A phenylalanine sits on a loop of our target, beside a shallow patch of leucines and isoleucines with acidic residues around its rim. The protein is the glucose-specific EIIA component of the Pasteurellaceae phosphotransferase system, and our candidate partner is a 72-residue minibinder.

Here is the target: MSDKNFIMPMSGELLSLEQVPDSNFSQKLLGDGFAVRLSGEVVVSPFSGVVIAAFPTGHAFIIRREDGLEVLIHIGLNSAGKADAFRMQINKYDEVKQGDVLVYVDTNKLSDQQEDLISPIVFANPDIKISLHKLNQAVMVGDDSAVTLD

And here is the starting binder: QRERENWSADDVEIVDYFFDRKLAAGKANKDYIRRFKKNLERALKREEEKEDPDEEVIKALKELLKKAEAAQ

Computed backbone of the complex, before any changes:
């Protein structure tokens, strides 16, 4: 098996959930996780699994790993109405491998405000343990050392 | 730091999905539901006060609030 436990789904500044200006995320009401202030133009699946949700805009995906781990990747804030910023590469119920592209993003069409580029990544499963090794640092899509799941 | 002000119907669907996951796992205690309802009530009030409210969002938020109240 060549998959890593977790790779960064996007490039940008790694943030904690408390830094997200949305109470649903910052209070962990949607689960534990982290965020990335998006600076790149590609978003990939952080692990192999099935796309159980792919919203029509292309701004959010839920990926389920074989063992039942589920991740929400929410690209930007206030992004649900900005379909022309997203070029989806997969469909709902597609199987994806770790690192497969989910969507290409034109960040200029999303927002000129850095807070709107904050992209929460949260896990639906309770009791997941997440370690952020590069908090408040730049991370690259595919980085397998910035975040670990236990 | 500003609070996110606009919800879409997709946002309500996402929040609804995660609430169901919390319920199924037995992790939606009284404090969680109180905070969850407060966020929904704030979102509903903001939408209702818009010049052009999205009725689909309002309906979805009201249904989710009713679900949260039933879970208490």

That phenylalanine is the target's F55. Mutations are always in the binder, and the residues they touch belong to the target. Every structure and outcome here comes from computational prediction, with nothing measured at the bench.

## Trial 1

We begin with Q1S/Y17W/R35K. Q1 touches the target's Q19 and P21, Y17 rests on I62 and hydrogen-bonds to E70, and R35 lies against L29. With these mutations in place, the binder appears, in the model, to match the starting design, which we keep. W17 reaches A124 but lacks the hydrogen bond, S1 gives up the old contacts, and K35 stays on L29. Gains and losses may cancel.

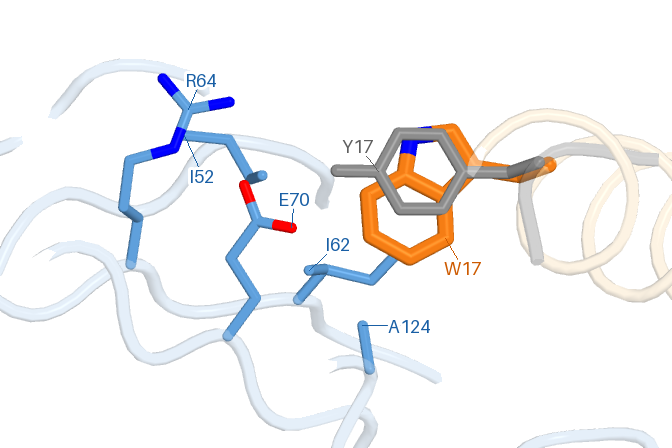
Y17W near target I62, E70 and A124, with the old side chain gray, the new one orange and target residues blue. Dashes in these pictures mark polar contacts in a single prediction; the text counts only contacts that most of the models share.

## Trial 2

Next is D10S/E13Q/K22Y. D10 and E13 lie against the target's F55, D10 also meets H59, and K22 grazes K28. If we make these changes, binding is predicted to be better, so we carry them forward. S10 hydrogen-bonds to H59, Q13 keeps F55, and Y22 settles onto G31 and P126. Removing charge beside an aromatic ring and covering more loop surface could both help.

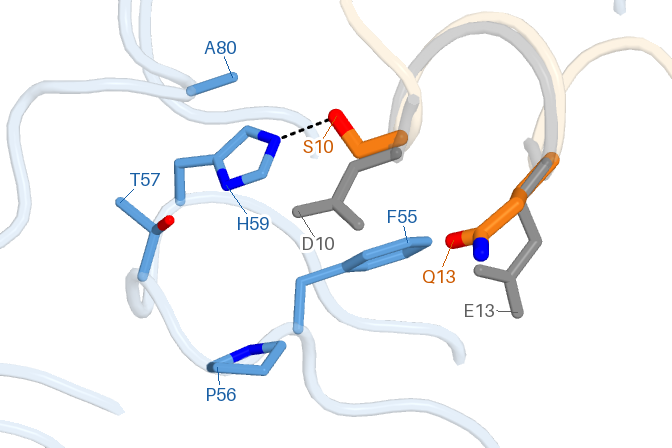
D10S and E13Q near target F55 and H59.

## Trial 3

Now take Q13S/F18M/K27Y. Q13 touches F55, F18 fills the target's hydrophobic patch around L30, L72 and V122, and K27 meets P126 and pairs with D127. The predicted binding ranks far below the best design so far. S13 hardly reaches F55, M18 covers less of the patch, and Y27 forfeits the salt bridge. Any of these could contribute.

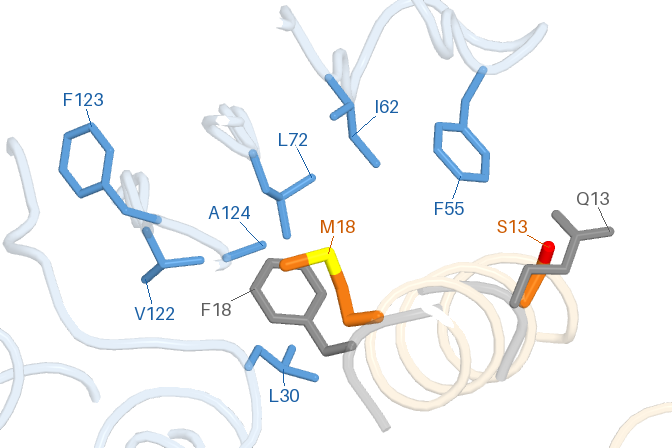
F18M and Q13S near target L30, F55 and L72.

## Trial 4

In S10D/V15A/Y22M, we replace the serine bonded to H59, a valine touching L30, and the tyrosine over G31 and P126. Predicted target engagement is comparable to the best design so far, which stays. D10 still meets F55 and H59, M22 retains P126, and A15 pulls away from L30. Neither the serine's hydrogen bond nor the tyrosine's ring seems indispensable.

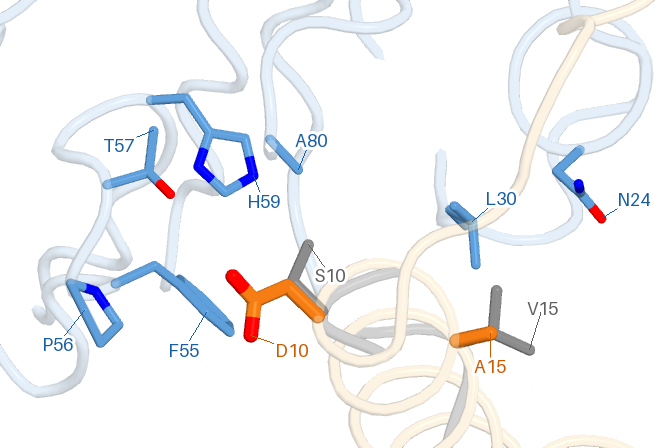
S10D and V15A near target L30, F55 and H59.

## Trial 5

Consider Q13R/Y32N/N39L. Q13 rests on F55, Y32 lies along L29 and bonds to its backbone, and N39 hydrogen-bonds to S23 and N24. The prediction is that this binder may well bind far less avidly. R13 only brushes F55, N32 loses steady contact, and L39 shifts to L29. Losing the second helix's polar anchors is a plausible cause.

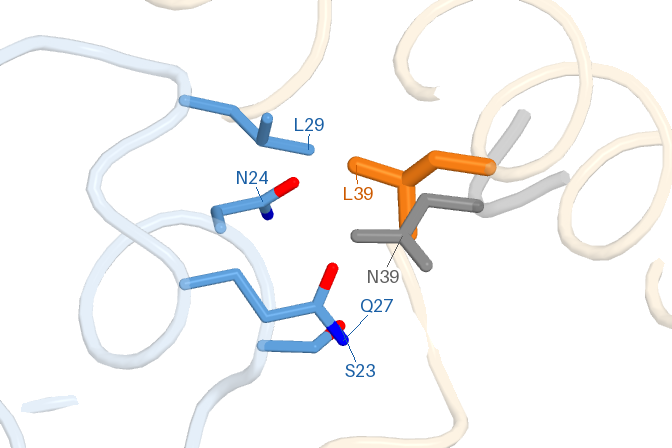
N39L near target S23, N24 and L29.

## Trial 6

We turn to E3L/F18Y/A25L. E3 bonds to the backbone of S23, F18 occupies the hydrophobic patch, and A25 touches P126. With these in place, the modelled binder appears to underperform the best design so far. L3 moves to P21, Y18 loses V122 and F123, and L25 scarcely meets P126. A hydroxyl may suit this greasy patch poorly, and the larger leucine buys no packing.

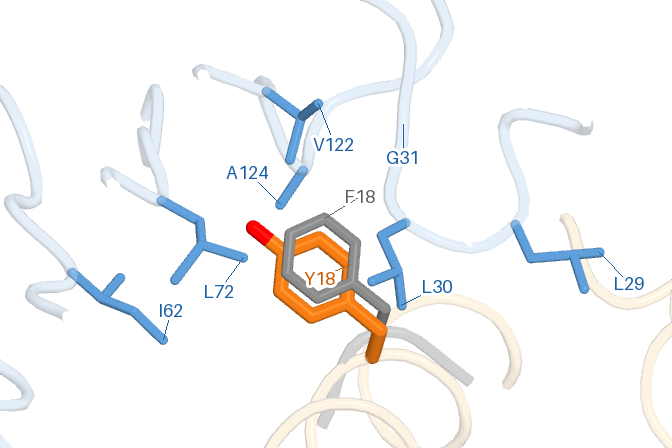
F18Y near target L30, L72 and V122.

## Trial 7

R21M/K27H/N39I changes the residues that pair with the target's E70 and D127 and bond to S23 and N24. If these mutations are made, binding is expected to be far poorer. No reliable arrangement of the complex emerges, so we have no new contacts to read. Removing charge pairing and hydrogen bonding together probably costs too much.

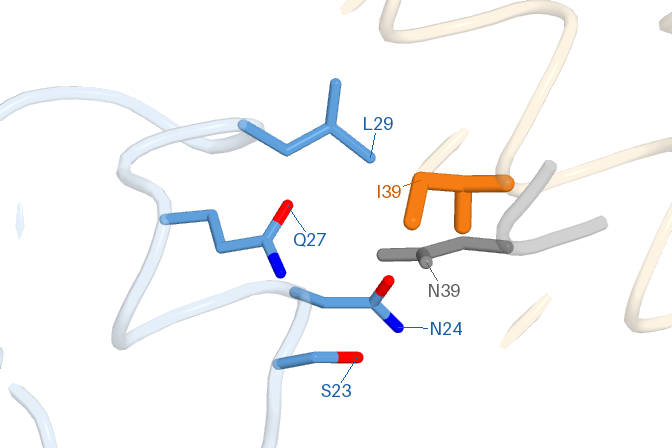
N39I near target S23 and N24.

## Trial 8

Here is R2D/E5D/Y17E. R2 forms a salt bridge with D116, E5 skims N78, and Y17 meets I62 and E70. The binder's predicted affinity ranks far below the best design so far. Its placement is uncertain, but we can suspect repulsion, since new acids replace the partners of the acidic D116 and E70.

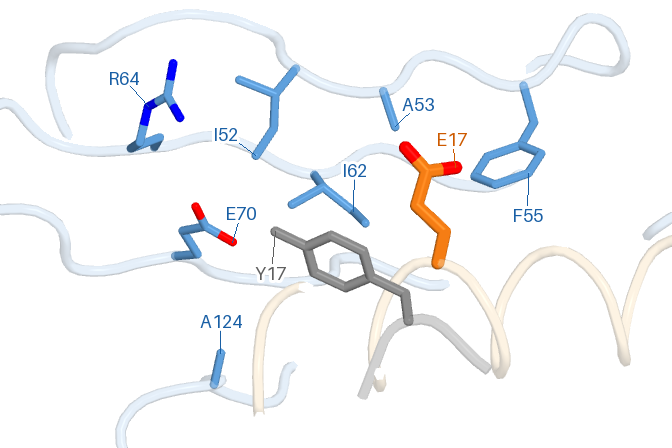
Y17E near target I62 and E70.

## Trial 9

With S10K/Y17V/N39G, we alter the hydrogen-bond partners of the target's H59, E70, and S23 and N24, respectively. Computed engagement is greatly reduced. The model cannot settle on a bound position. Lysine may crowd H59, valine has less reach than tyrosine, and glycine can loosen a helix, but we cannot separate these possibilities.

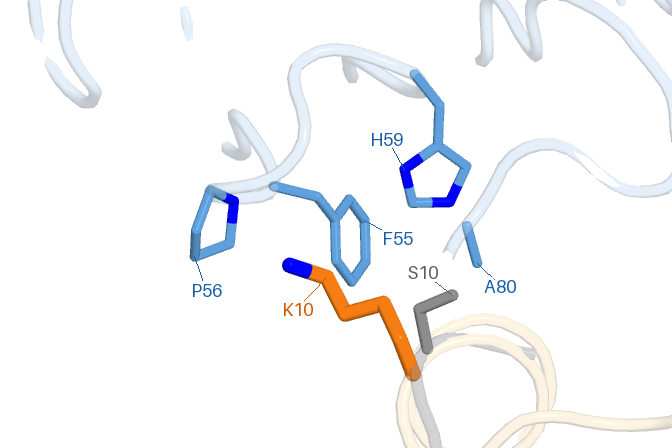
S10K, laid onto the earlier design's pose, near target F55 and H59.

## Trial 10

Next comes I14L/R21I/R35F. I14 touches F55 and L72, R21 pairs with E70, and R35 contacts L29 and the backbone of Q27. By prediction, the binder may well hold the target less avidly. L14 keeps the same partners, while I21 and F35 offer only nonpolar contact, with A124 and L29. The lost salt bridge is a reasonable suspect.

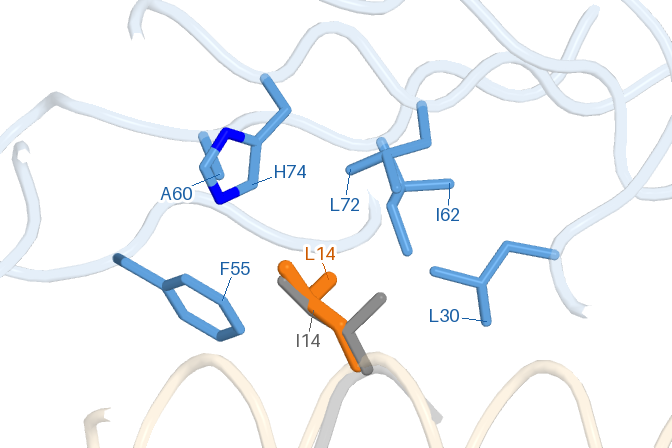
I14L near target F55 and L72.

## Trial 11

Now Q1F/Q13M/R35K. Q1 has no stable partner at this point, Q13 touches F55, and R35 meets Q27 and L29. The modelled binder appears to match the best design so far, and we leave that unchanged. F1 finds P21, M13 keeps F55, and K35 keeps L29. Preserved packing may be enough, even without the bond to Q27.

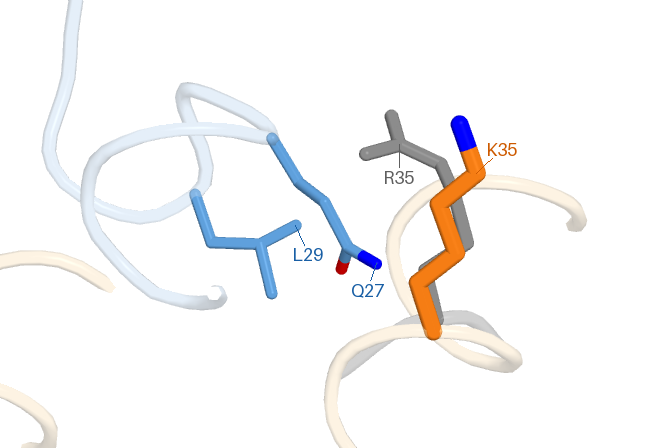
R35K near target Q27 and L29.

## Trial 12

F18M/Y32L/R35H replaces the ring in the hydrophobic patch, plus the residues that flank the target's L29 and bond to nearby backbone. If we do this, predicted binding is far poorer. M18 misses V122 and F123, L32 touches L29 without a hydrogen bond, and H35 makes only glancing contact. The grip on this loop probably weakens.

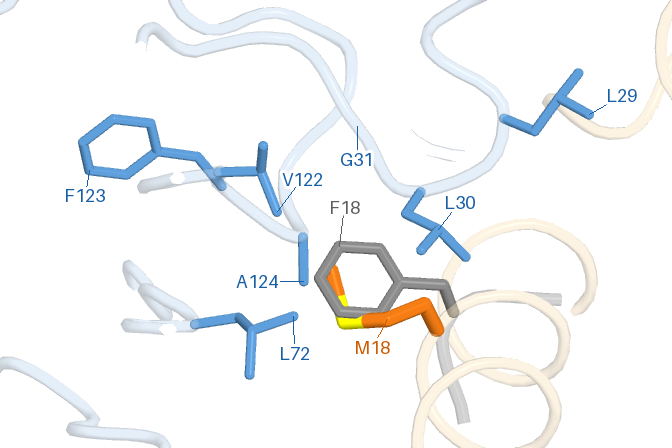
F18M near target L30, L72, V122 and F123.

## Trial 13

Take R4N/F18W/R21F. R4 pairs with the target's D22, R21 with E70, and F18 sits in the patch. This variant likely ranks far below the best design so far in predicted binding. N4 and W18 gain backbone hydrogen bonds, to N78 and L30, and F21 rests on A124. These additions apparently cannot offset the missing salt bridges or the altered fit in the patch.

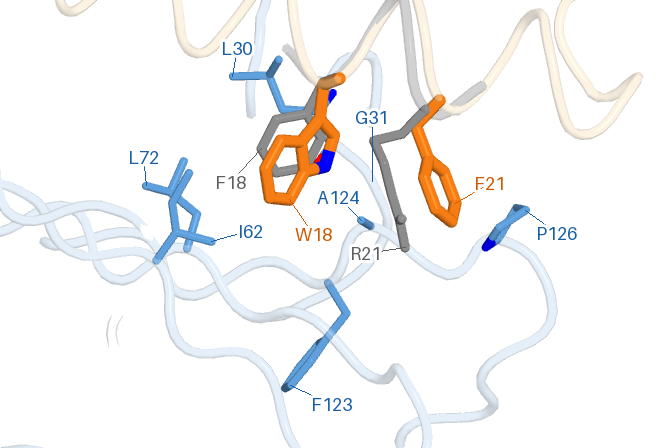
F18W and R21F near target L30, L72 and A124.

## Trial 14

In E3Q/E5R/N39E, we start from E3 bonded to the backbone of S23, E5 brushing N78, and N39 bonded to S23 and N24. The computed effect is reduced engagement. Q3 loses its bond, R5 finds no lasting partner, and E39 keeps S23 but drops N24. An amide at 39 may fit better because it both donates and accepts hydrogen bonds.

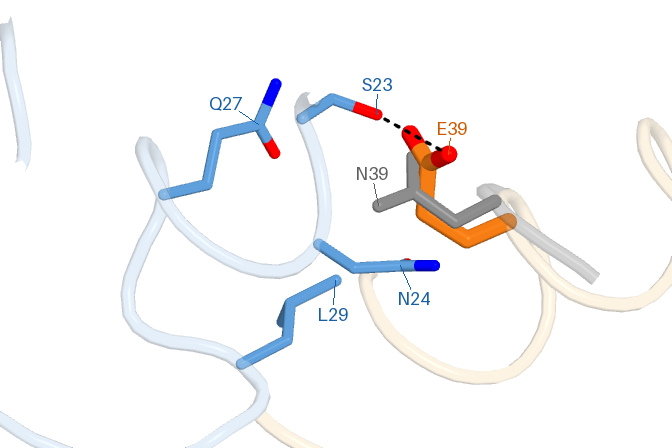
N39E near target S23, N24 and L29.

## Trial 15

We move to R2M/Y17V/F36W. R2 pairs with D116, Y17 meets I62 and E70, and F36 touches L29. The model suggests much less avid binding. W36 adds contact with L30 and a bond to the backbone of L29, but M2 abandons D116 and V17 retains only I62. Those losses on the acidic rim plausibly outweigh the gain.

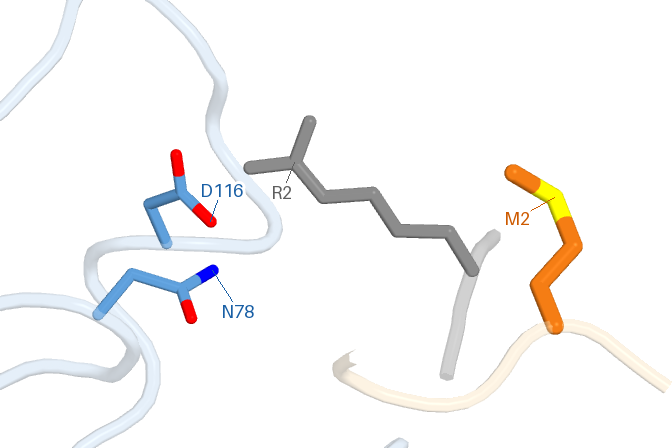
R2M near target N78 and D116.

## Trial 16

Consider R4L/D11Q/Y22N. R4 pairs with D22, D11 grazes H74, and Y22 covers G31 and P126. With these in place, the binder is predicted to underperform the best design so far by a wide margin. L4 touches P21 and L77, Q11 remains peripheral, and N22 leaves P126. Lost charge pairing and lost proline packing could each matter.

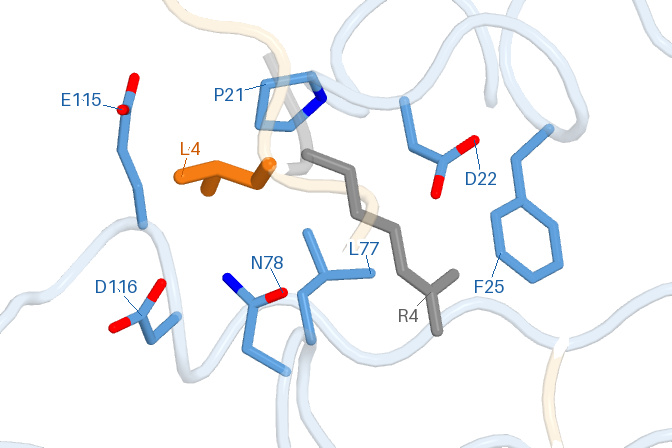
R4L near target P21, D22 and L77.

## Trial 17

Now V15A/Y17W/R35K. V15 touches L30, Y17 meets I62 and E70, and R35 contacts Q27 and L29. If these are made, binding is expected to be better, and this becomes the best design so far. W17 spans I62, L72 and A124 while bonding to E70, A15 recedes, and K35 holds L29. The binder's F18 shifts from L72 toward L29 and G31.

Each mutation has appeared before in a neutral trial, so context seems to matter. Perhaps the smaller alanine lets the helix seat the tryptophan more fully.

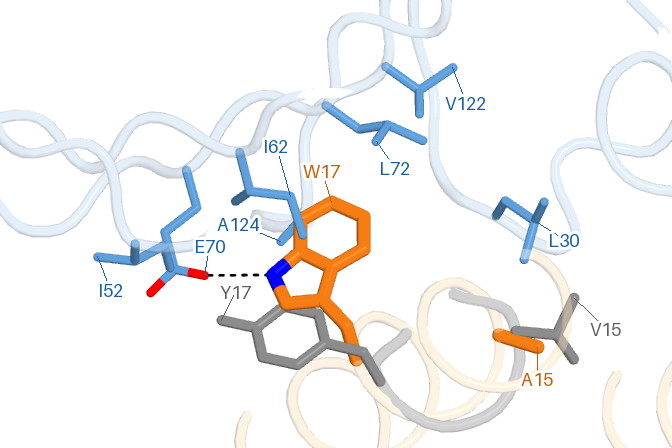
Y17W and V15A near target L30, I62, E70 and L72.

## Trial 18

R4I/R21T/Y32V changes the arginines paired with the target's D22 and E70, and the tyrosine on L29. Its predicted binding ranks far below the best design so far. I4 and V32 lose steady contact, while T21 reaches E70 with only a hydrogen bond. Short, branched side chains seem unable to replace the reach and polar ends of the originals.

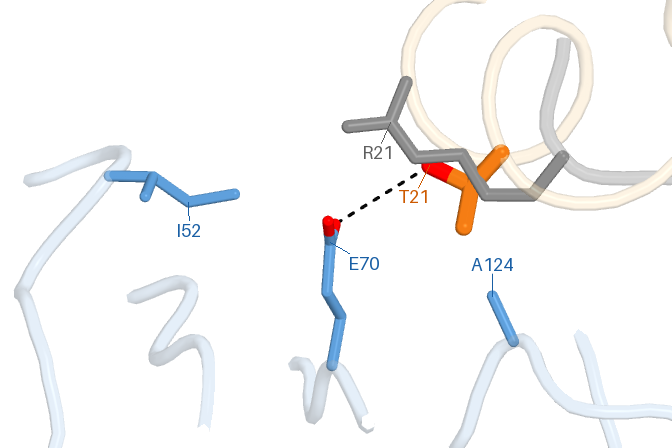
R21T near target E70 and A124.

## Trial 19

Here is A9L/F18A/D52N. A9 and D52 have no stable target contact, while F18 touches L29, L30, G31 and A124. Predicted engagement improves, and we keep these mutations. L9 and N52 stay off the interface, A18 touches only L30, and Y22 gains G31 and a bond to the backbone of K28.

Earlier changes at 18 accompanied poorer predictions, but all were sizeable side chains beside Y17. With W17 covering L72, a small neighbor may ease crowding. The contacts cannot tell us what L9 and N52 contribute.

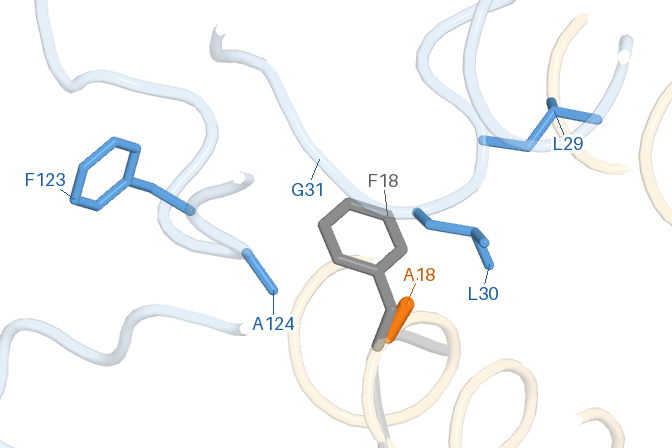
F18A near target L29, L30 and G31.

## What this target wants

The overall best design comes from trial 19, with predicted binding far better than the start and a confidently modelled interface. It carries A9L/D10S/E13Q/V15A/Y17W/F18A/K22Y/R35K/D52N.

Its sequence is: QRERENWSLSDVQIADWAFDRYLAAGKANKDYIRKFKKNLERALKREEEKENPDEEVIKALKELLKKAEAAQ

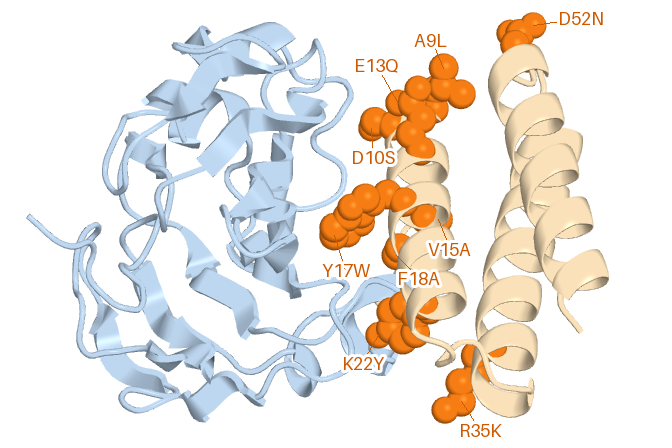
The final complex, with the target pale blue, the binder pale orange and side chains that differ from the start as orange spheres.

Remembering that mutations always came in groups, the predictions favor a hydrophobic center on the binder's first helix: I14 against the target's F55 and L72, and W17 across I62, L72 and A124, with alanines at 15 and 18. Beside F55, they favor serine at 10 and glutamine or methionine at 13. At 22, they favor a side chain that can cover P126, as tyrosine does.

Around that center, they favor positive charge at binder positions 2, 4, 21 and 27, facing the target's D116, D22, E70 and D127. The target's stretch from S23 to L29 suits the hydrogen bonds of binder E3, Y32 and N39, with lysine or arginine at 35. The predictions argue against putting acids opposite the acidic rim, shrinking 17 or 32, and trading polar anchors for hydrophobic bulk.